# Redesigning a nanobody against an arabinose-binding domain

The target was the alpha-L-arabinofuranosidase B arabinose-binding domain-containing protein, or possibly one domain of it.

Target sequence: MPGLADSSGVSFRSVNYPTRYLRHYDYQLRLDANDGTSAFAGDATFYRTAGLADASWASFRSYNNPTRYLRHSNYVLRIDPISTATDQQDATFQVGH

Starting nanobody, numbered sequentially along the chain like the target: QVQLVESGGGSVQAGGSLRLSCAASGTLDLVNVYGWFRQAPGKEREGVAALDPSGGNTYYADSVKGRFTVSLDNAKNTVYLQMNSLKPEDTALYYCAADFLFPRGWDRPEYYSYWGQGTQVTVSA

Predicted structure:
């Protein structure tokens, strides 16, 4: 869905729990209820880019932490700077086509 | 946010079959991958199968292709692993896992945020 802070970005809202969005908090992702603040909106907004490890896939850059991307690290989904090939792989996701 | 509970493990002779179940609950509309993993004693956890619930695509480790089938029953929110032609080497603790994003590396356990407790499968010669 369009990003809460920027409609050219994306936000990830649960249909089954429609007040709940994926947002970063202390650099980790949480599923939290939207509190209506601009801070929450920024935390929940990402820009979809071509996948850092494979351009036919996708990566997601944080709206309010623009040097950080969604990635997996040790069983945790978080936002981090991406530098190594391993980081690029961790930050690359399949999107529906 | 997502809870996973496995069942269906047990003991079976080589050549037999078992079906594992993974009952899922929580924010399942956000789940974009379900995975089955296994861990034998003294070994690292390894990917067995994965399923993309939105597209129905399935993925399998080479060691189980043609013998195991992963599937999803959306009405029951249950992921299944049908295991046929079982071998002693399939003996392990089997885990169901899920994540909100389909990773580049479906068989890497560190890419999954939600895990069940595991169900034991034992295959005797």
């Amino acid at each position: 869905m369009p990003g809460l802070a920027d409609s050219s970005g994306v936000s990830f809202r649960s249909v089954n729990y429609p007040t709940r969005y994926l947002r970063h908090y202390d650099y980790q992702l949480r599923l939290d209820a939207n509190d209506g603040t601009s801070a929450f909106a920024g935390d929940a907004t990402f820009y979809r880019t071509a996948g850092l490890a494979d351009a036919s896939w996708a990566s997601f850059r944080s709206y309010n932490n623009p040097t950080r991307y969604l990635r997996h690290s040790n069983y945790v989904l978080r936002i981090d700077p991406i530098s190594t090939a391993t980081d690029q792989q961790d930050a690359t996701f399949q999107v529906g086509h | 946010q997502v809870q996973l509970v496995e069942s269906g493990g047990g003991s079976v002779q080589a050549g037999g079959s078992l079906r594992l179940s993974c009952a899922a609950s929580g924010t399942l509309d956000l789940v974009n991958v379900y995975g089955w993993f296994r861990q034998a004693p003294g070994k690292e956890r390894e990917g067995v199968a994965a399923l993309d619930p939105s597209g129905g695509n399935t993925y399998y480790a080479d060691s189980v292709k043609g013998r195991f089938t992963v599937s999803l029953d959306n009405a029951k929110n249950t992921v299944y692993l049908q295991m046929n032609s079982l071998k002693p080497e399939d003996t392990a603790l089997y885990y169901c896992a899920a994540d909100f994003l389909f990773p580049r590396g479906w068989d890497r356990p560190e890419y999954y945020s939600y895990w069940g407790q595991g169900t034991q499968v034992t295959v005797s010669a």

All structures and binding effects described here were predicted by computation, and none was measured.

## CDR3 along the target's W57, H72 and Y75

The first step made three changes in the binder's CDR3: R104L, E110L and Y111R. R104 had formed a salt bridge with target D54 and lain against W57, Q89 and T92. E110 had rested on target Y75, while Y111 had touched H72 and hydrogen-bonded to D90.

The trio gave a predicted gain and became the incumbent. L104 gave up the salt bridge but still covered W57, Q89 and T92, and L110 added contact with target N74. R111 reached Q89 and paired with D90, plausibly a better partner for that carboxylate than a neutral hydroxyl. This step alone could not apportion the credit.

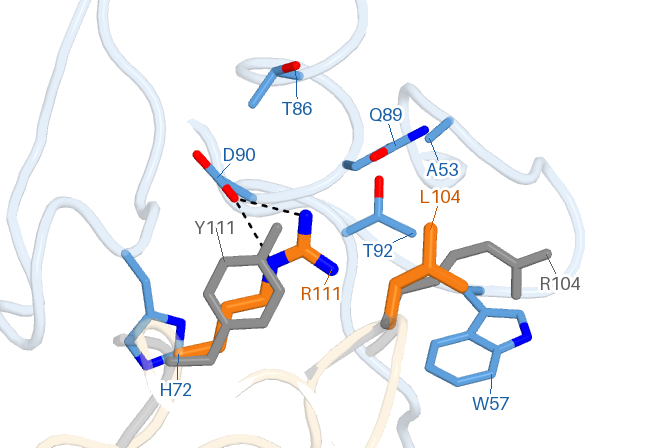
R104L and Y111R near target W57, H72, Q89, D90 and T92, with old side chains in gray, new ones in orange and target residues in blue. These views use one predicted model apiece and draw its polar contacts as dashes; the text goes by what most predictions agree on, which may be fewer bonds.

Next came L110R, replacing a leucine that lay against target N74 and Y75 and shared a backbone hydrogen bond with Y75. The variant ranked higher and was carried forward. Arginine made the same contacts, so they did not explain the gain. Its long stem may have preserved the packing while its charged tip suited the polar surroundings.

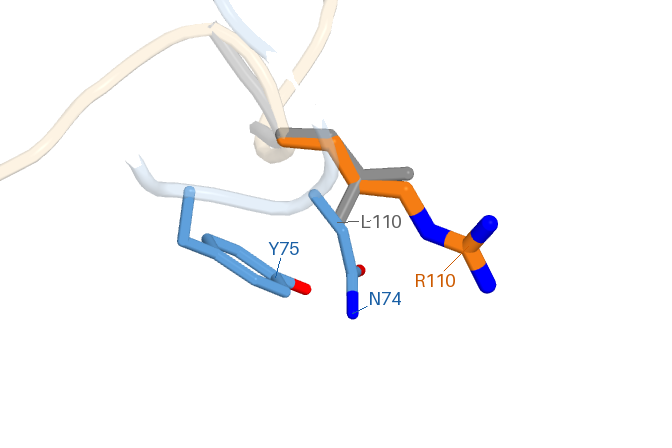
L110R beside target N74 and Y75.

D99A shortened a CDR3 aspartate that had touched and hydrogen-bonded to target H72. This was computed to be unfavorable. Alanine hardly reached the histidine, and a hydrogen bond between binder D52 and target Q94 also disappeared. The carboxylate probably served as a polar anchor that a methyl group could not replace.

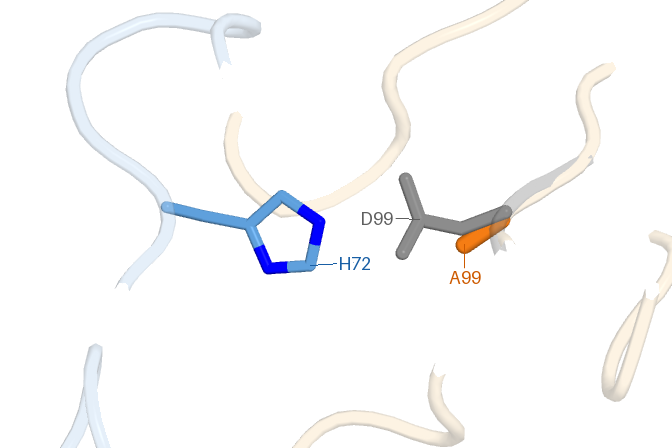
D99A next to target H72.

P103E changed a CDR3 proline that only grazed target W57, T92 and F93. The predicted loss was large, and the variant had no reliable bound pose, leaving no new contacts to read. Proline restricts the backbone, so it may have held the loop in shape. A charge beside aromatic residues could also have been costly.

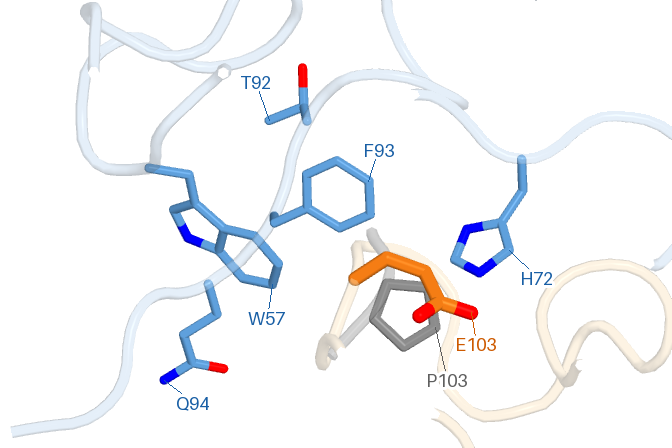
P103E among target W57, H72, T92, F93 and Q94.

## CDR1 at the target's Y17 and L31

In CDR1, T27L replaced a threonine resting on target Y17 and L31. It ranked about level with the incumbent and was not kept. Leucine touched the same pair. Elsewhere, binder F100 picked up contact with L31, while binder D29 lost a hydrogen bond to target N16. Extra aliphatic bulk apparently offered little here.

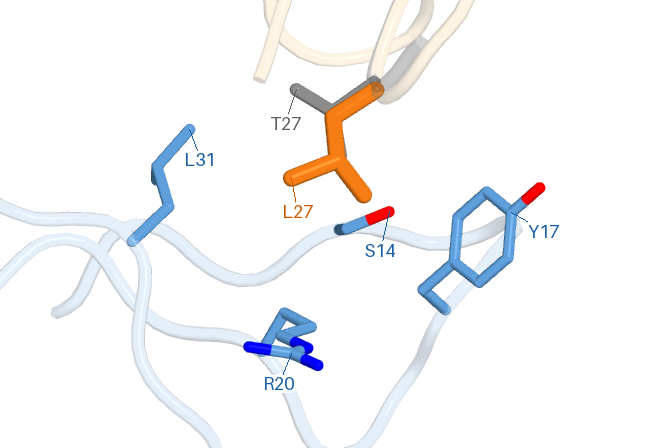
T27L near target S14, Y17, R20 and L31.

T27Y put an aromatic ring in place of the same threonine, over Y17 and L31. The change was computed to be favorable and joined the incumbent. Tyrosine kept both contacts and extended to target R20, although D29 again lost its bond to N16. The ring may have fitted this surface well, but the added contact was not necessarily the cause.

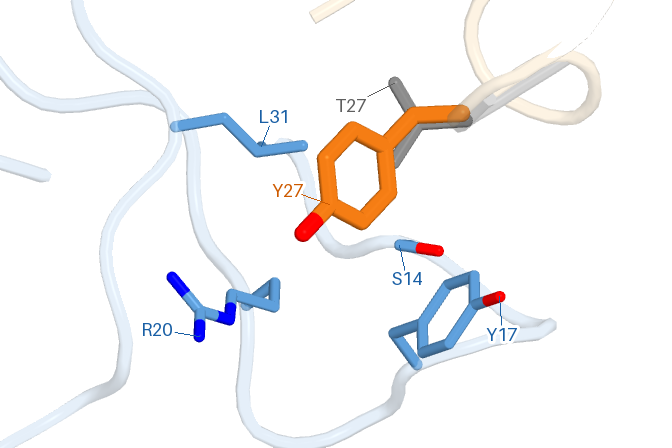
T27Y with target S14, Y17, R20 and L31.

## CDR3 at the hydrophobic pocket and D90

L101F enlarged a CDR3 leucine that had contacted target L77 and F93. A predicted gain followed, and phenylalanine was retained. Its ring kept those partners and also met F12, L22, F60 and L70. These nonpolar side chains seemed to line a pocket that leucine had only partly filled, where a larger ring could bury more hydrophobic surface.

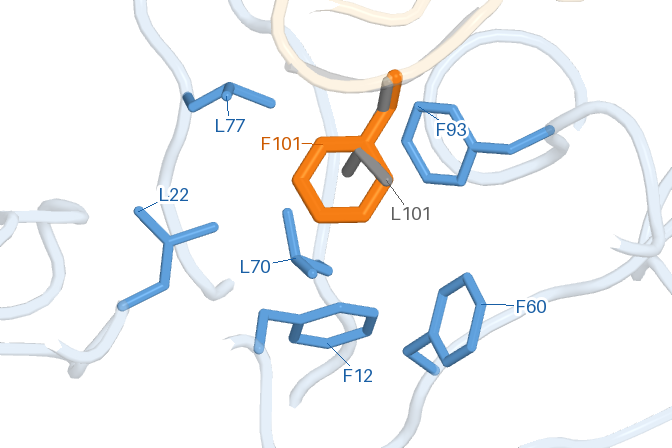
L101F amid target F12, L22, F60, L70, L77 and F93.

R111N altered the arginine that now touched target H72, hydrogen-bonded to Q89 and formed a salt bridge with D90. The variant ranked lower. Asparagine kept only the packing and backbone hydrogen bond with H72. It was probably too short to reach the helix carrying Q89 and D90, and it had no charge to offer.

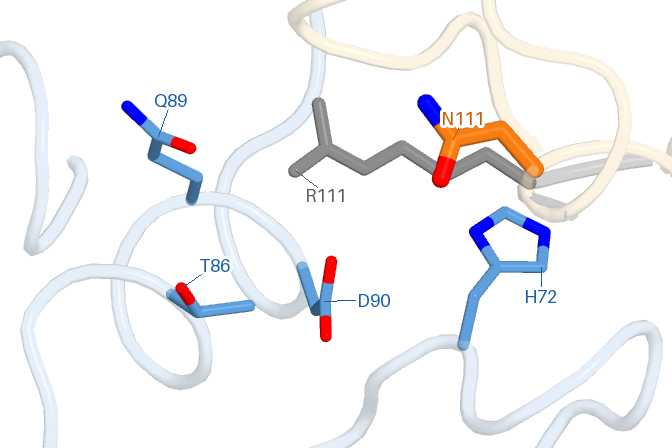
R111N near target H72, T86, Q89 and D90.

R111Y restored the starting tyrosine in place of that arginine, with its links to H72, Q89 and D90. The result was a predicted loss. Tyrosine held H72 and hydrogen-bonded to D90 but missed Q89. Binder R110 took up a salt bridge with D90 and left N74. This reversal isolated one change from the first step, and suggested that reach and positive charge together mattered at 111.

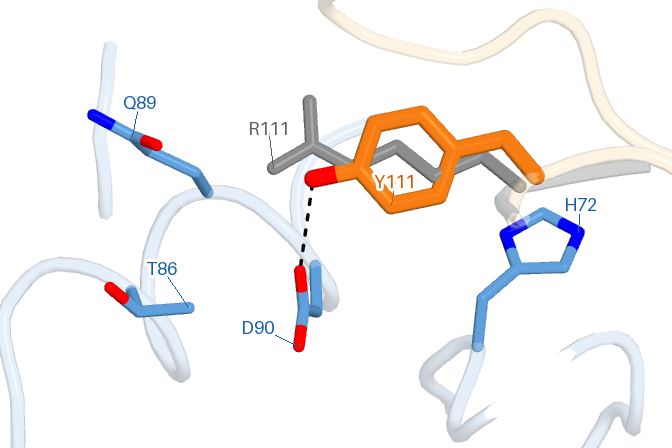
R111Y alongside target H72, T86, Q89 and D90.

With R111P, proline replaced the same bridge to Q89 and D90. This was computed to be strongly unfavorable. The H72 contacts survived, and binder R108 paired with D90 instead. However, F101 lost target F60, R110 lost N74, and binder S113 lost its hydrogen bond to the Y75 backbone. Such scattered losses suggested that proline had distorted the loop as well as removing the charge.

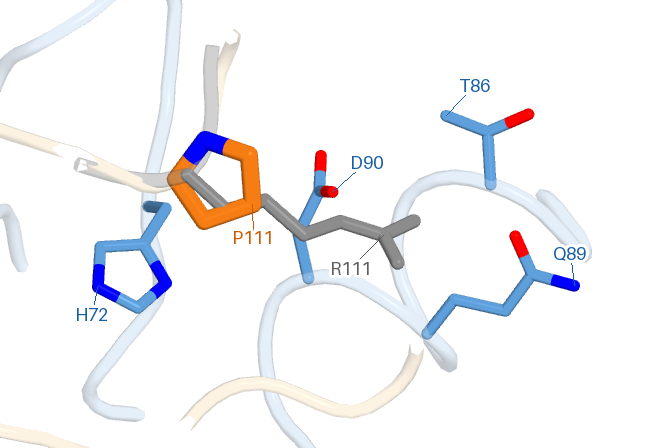
R111P close to target H72, T86, Q89 and D90.

## CDR1 and CDR3 across the aromatic surfaces

One step combined G26F in CDR1 with F102Q and R110K in CDR3. G26 had only brushed target Y17. F102 had lain on W57 and Q94, with a backbone hydrogen bond to Q94, and R110 had rested on N74 and Y75.

The combination ranked far lower. F26 found no stable partner, and K110 kept arginine's contacts. Q102 added a hydrogen bond to Q94 but left W57. Binder Y27 gained a hydrogen bond to R20, while the D52–Q94 and S113–Y75 bonds and binder Q1's contact with L31 disappeared. Uncovering the tryptophan was a plausible cost, though no single change could be blamed.

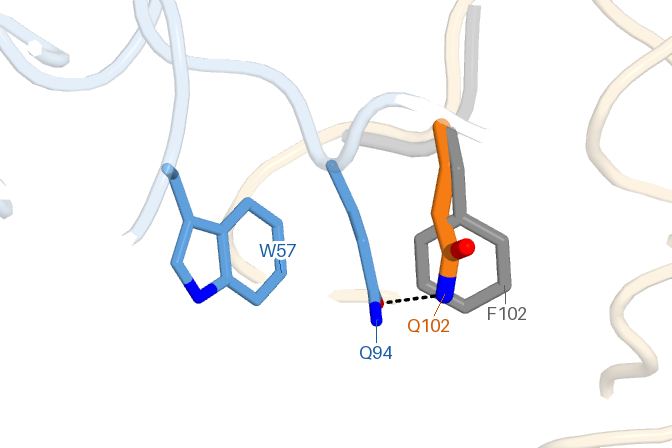
F102Q beside target W57 and Q94.

Y27P exchanged the tyrosine lying on target Y17, R20 and L31 for proline. The predicted effect was roughly neutral, and tyrosine stayed. Proline touched Y17 and L31 but not R20. Binder D29 gained a hydrogen bond to the N16 backbone, and Q1 lost L31. The R20 contact was therefore dispensable in this variant, perhaps because a stiffer CDR1 compensated.

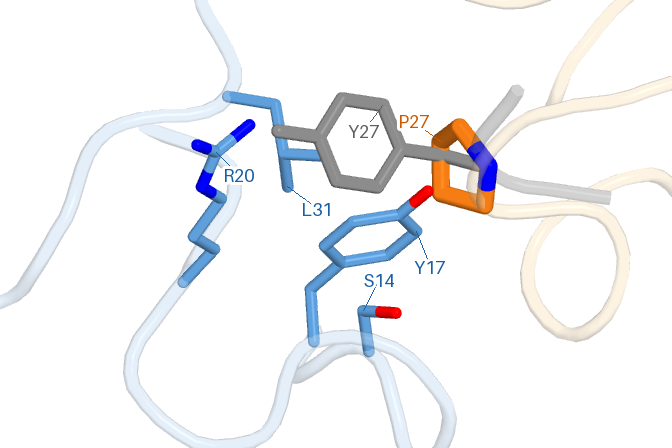
Y27P near target S14, Y17, R20 and L31.

Y27T, F101L and R110S were then made together. Y27 had spanned target Y17, R20 and L31, F101 had filled the pocket, and R110 had touched N74 and Y75. The variant suffered a large predicted loss. T27 lost R20, L101 retained only L77 and F93, and S110 lost N74, while the S113–Y75 bond also broke. The first two changes undid earlier gains and probably both contributed, but the share of serine remained unknown.

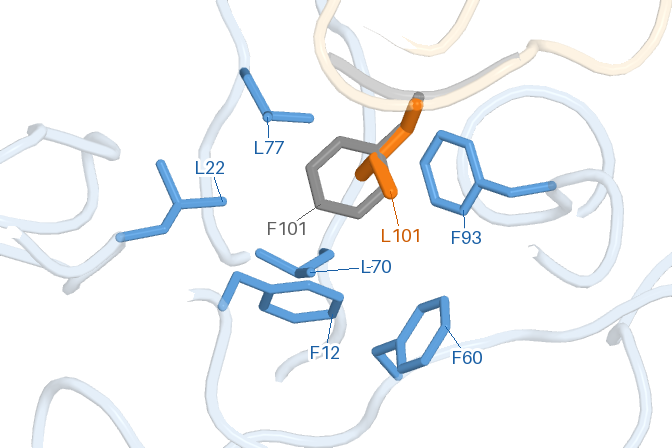
F101L within the pocket of target F12, L22, F60, L70, L77 and F93.

## CDR2 and CDR3 around the target's C-terminal stretch

L104T substituted a small polar residue for the leucine covering target W57, Q89 and T92. It was computed to be unfavorable. Threonine made new hydrogen bonds to the backbones of Q89 and T92, but no longer packed against W57 or T92, and binder R111 lost its bond to Q89. The added bonds apparently did not repay the loss of nonpolar cover, which both leucine and the original arginine's stem had supplied.

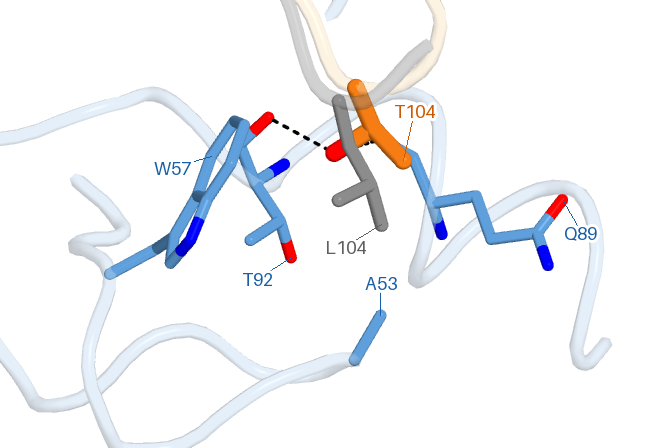
L104T among target A53, W57, Q89 and T92.

In CDR2, S54E replaced a serine that touched target H97, the last residue of the chain shown. The ranking was essentially unchanged, so serine remained. Glutamate made only glancing contact with the histidine, suggesting that this peripheral position contributed little.

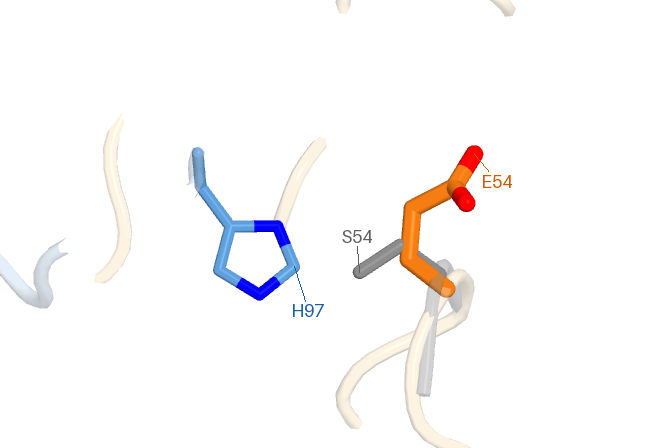
S54E next to target H97.

F102L removed the CDR3 ring that lay on target W57 and Q94. The variant ranked lower than the incumbent. Leucine kept the packing and backbone bond with Q94 but missed W57, as glutamine had. The D52–Q94 and R111–Q89 hydrogen bonds were also lost. Hydrophobicity alone thus seemed insufficient, and the reach and flat face of a ring probably mattered.

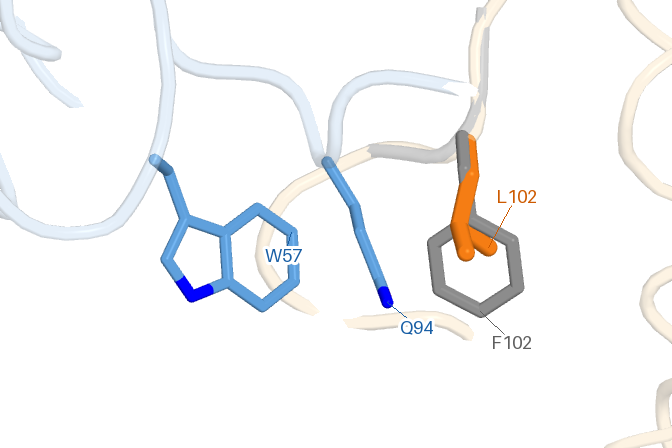
F102L with target W57 and Q94.

## CDR3 against the target's L22

F100R put a charged side chain in place of the phenylalanine resting on target L22. This brought a large predicted loss, and no dependable pose emerged. Without contacts to inspect, the reason stayed uncertain. Arginine may have been hard to bury against nonpolar residues, or may have been repelled by nearby target R30.

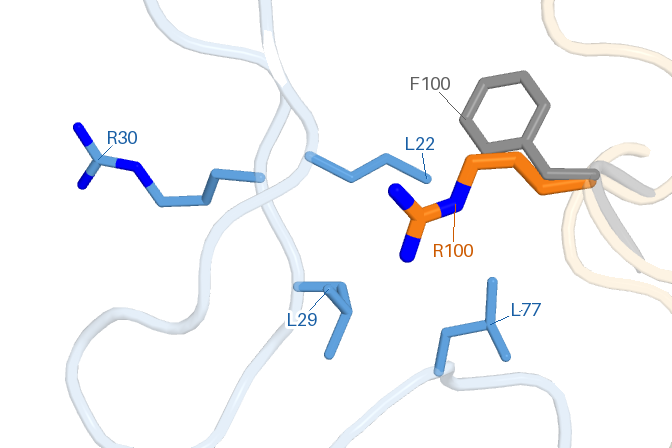
F100R, laid onto the incumbent's pose, near target L22, L29, R30 and L77.

## The whole interface

The best design overall was the incumbent established by L101F. It differed from the start by T27Y, L101F, R104L, E110R and Y111R, ranked far higher, and had a confidently predicted interface.

Final sequence: QVQLVESGGGSVQAGGSLRLSCAASGYLDLVNVYGWFRQAPGKEREGVAALDPSGGNTYYADSVKGRFTVSLDNAKNTVYLQMNSLKPEDTALYYCAADFFFPLGWDRPRRYSYWGQGTQVTVSA

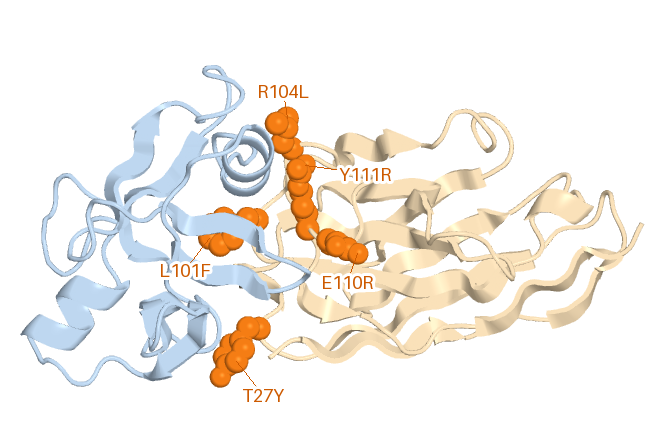
The final complex, with the target in pale blue, the binder in pale orange and side chains that differ from the start as orange spheres.

The predictions favored an interface carried mainly by CDR3, with a hydrophobic center. Binder F100 lay on target L22, F101 filled the pocket between F12 and F93, and F102 and L104 covered W57. Aromatic rings suited 100 to 102, and a sizable nonpolar side chain suited 104. Proline at 103 appeared important despite touching little.

Around that center, the predictions favored aspartate at 99 for target H72, arginine at 111 for Q89 and D90, and arginine over leucine at 110, beside N74 and Y75. Backbone hydrogen bonds to target H72, Y75, T92 and Q94 ran along the loop. The edges were more tolerant: tyrosine and proline fared similarly at 27, as did serine and glutamate at 54.

The predictions argued against arginine at 100, glutamate at 103, alanine at 99, smaller side chains at 101, 102 or 104, and neutral residues at 111, especially proline. They favored keeping W57 covered, even when a polar replacement offered extra hydrogen bonds.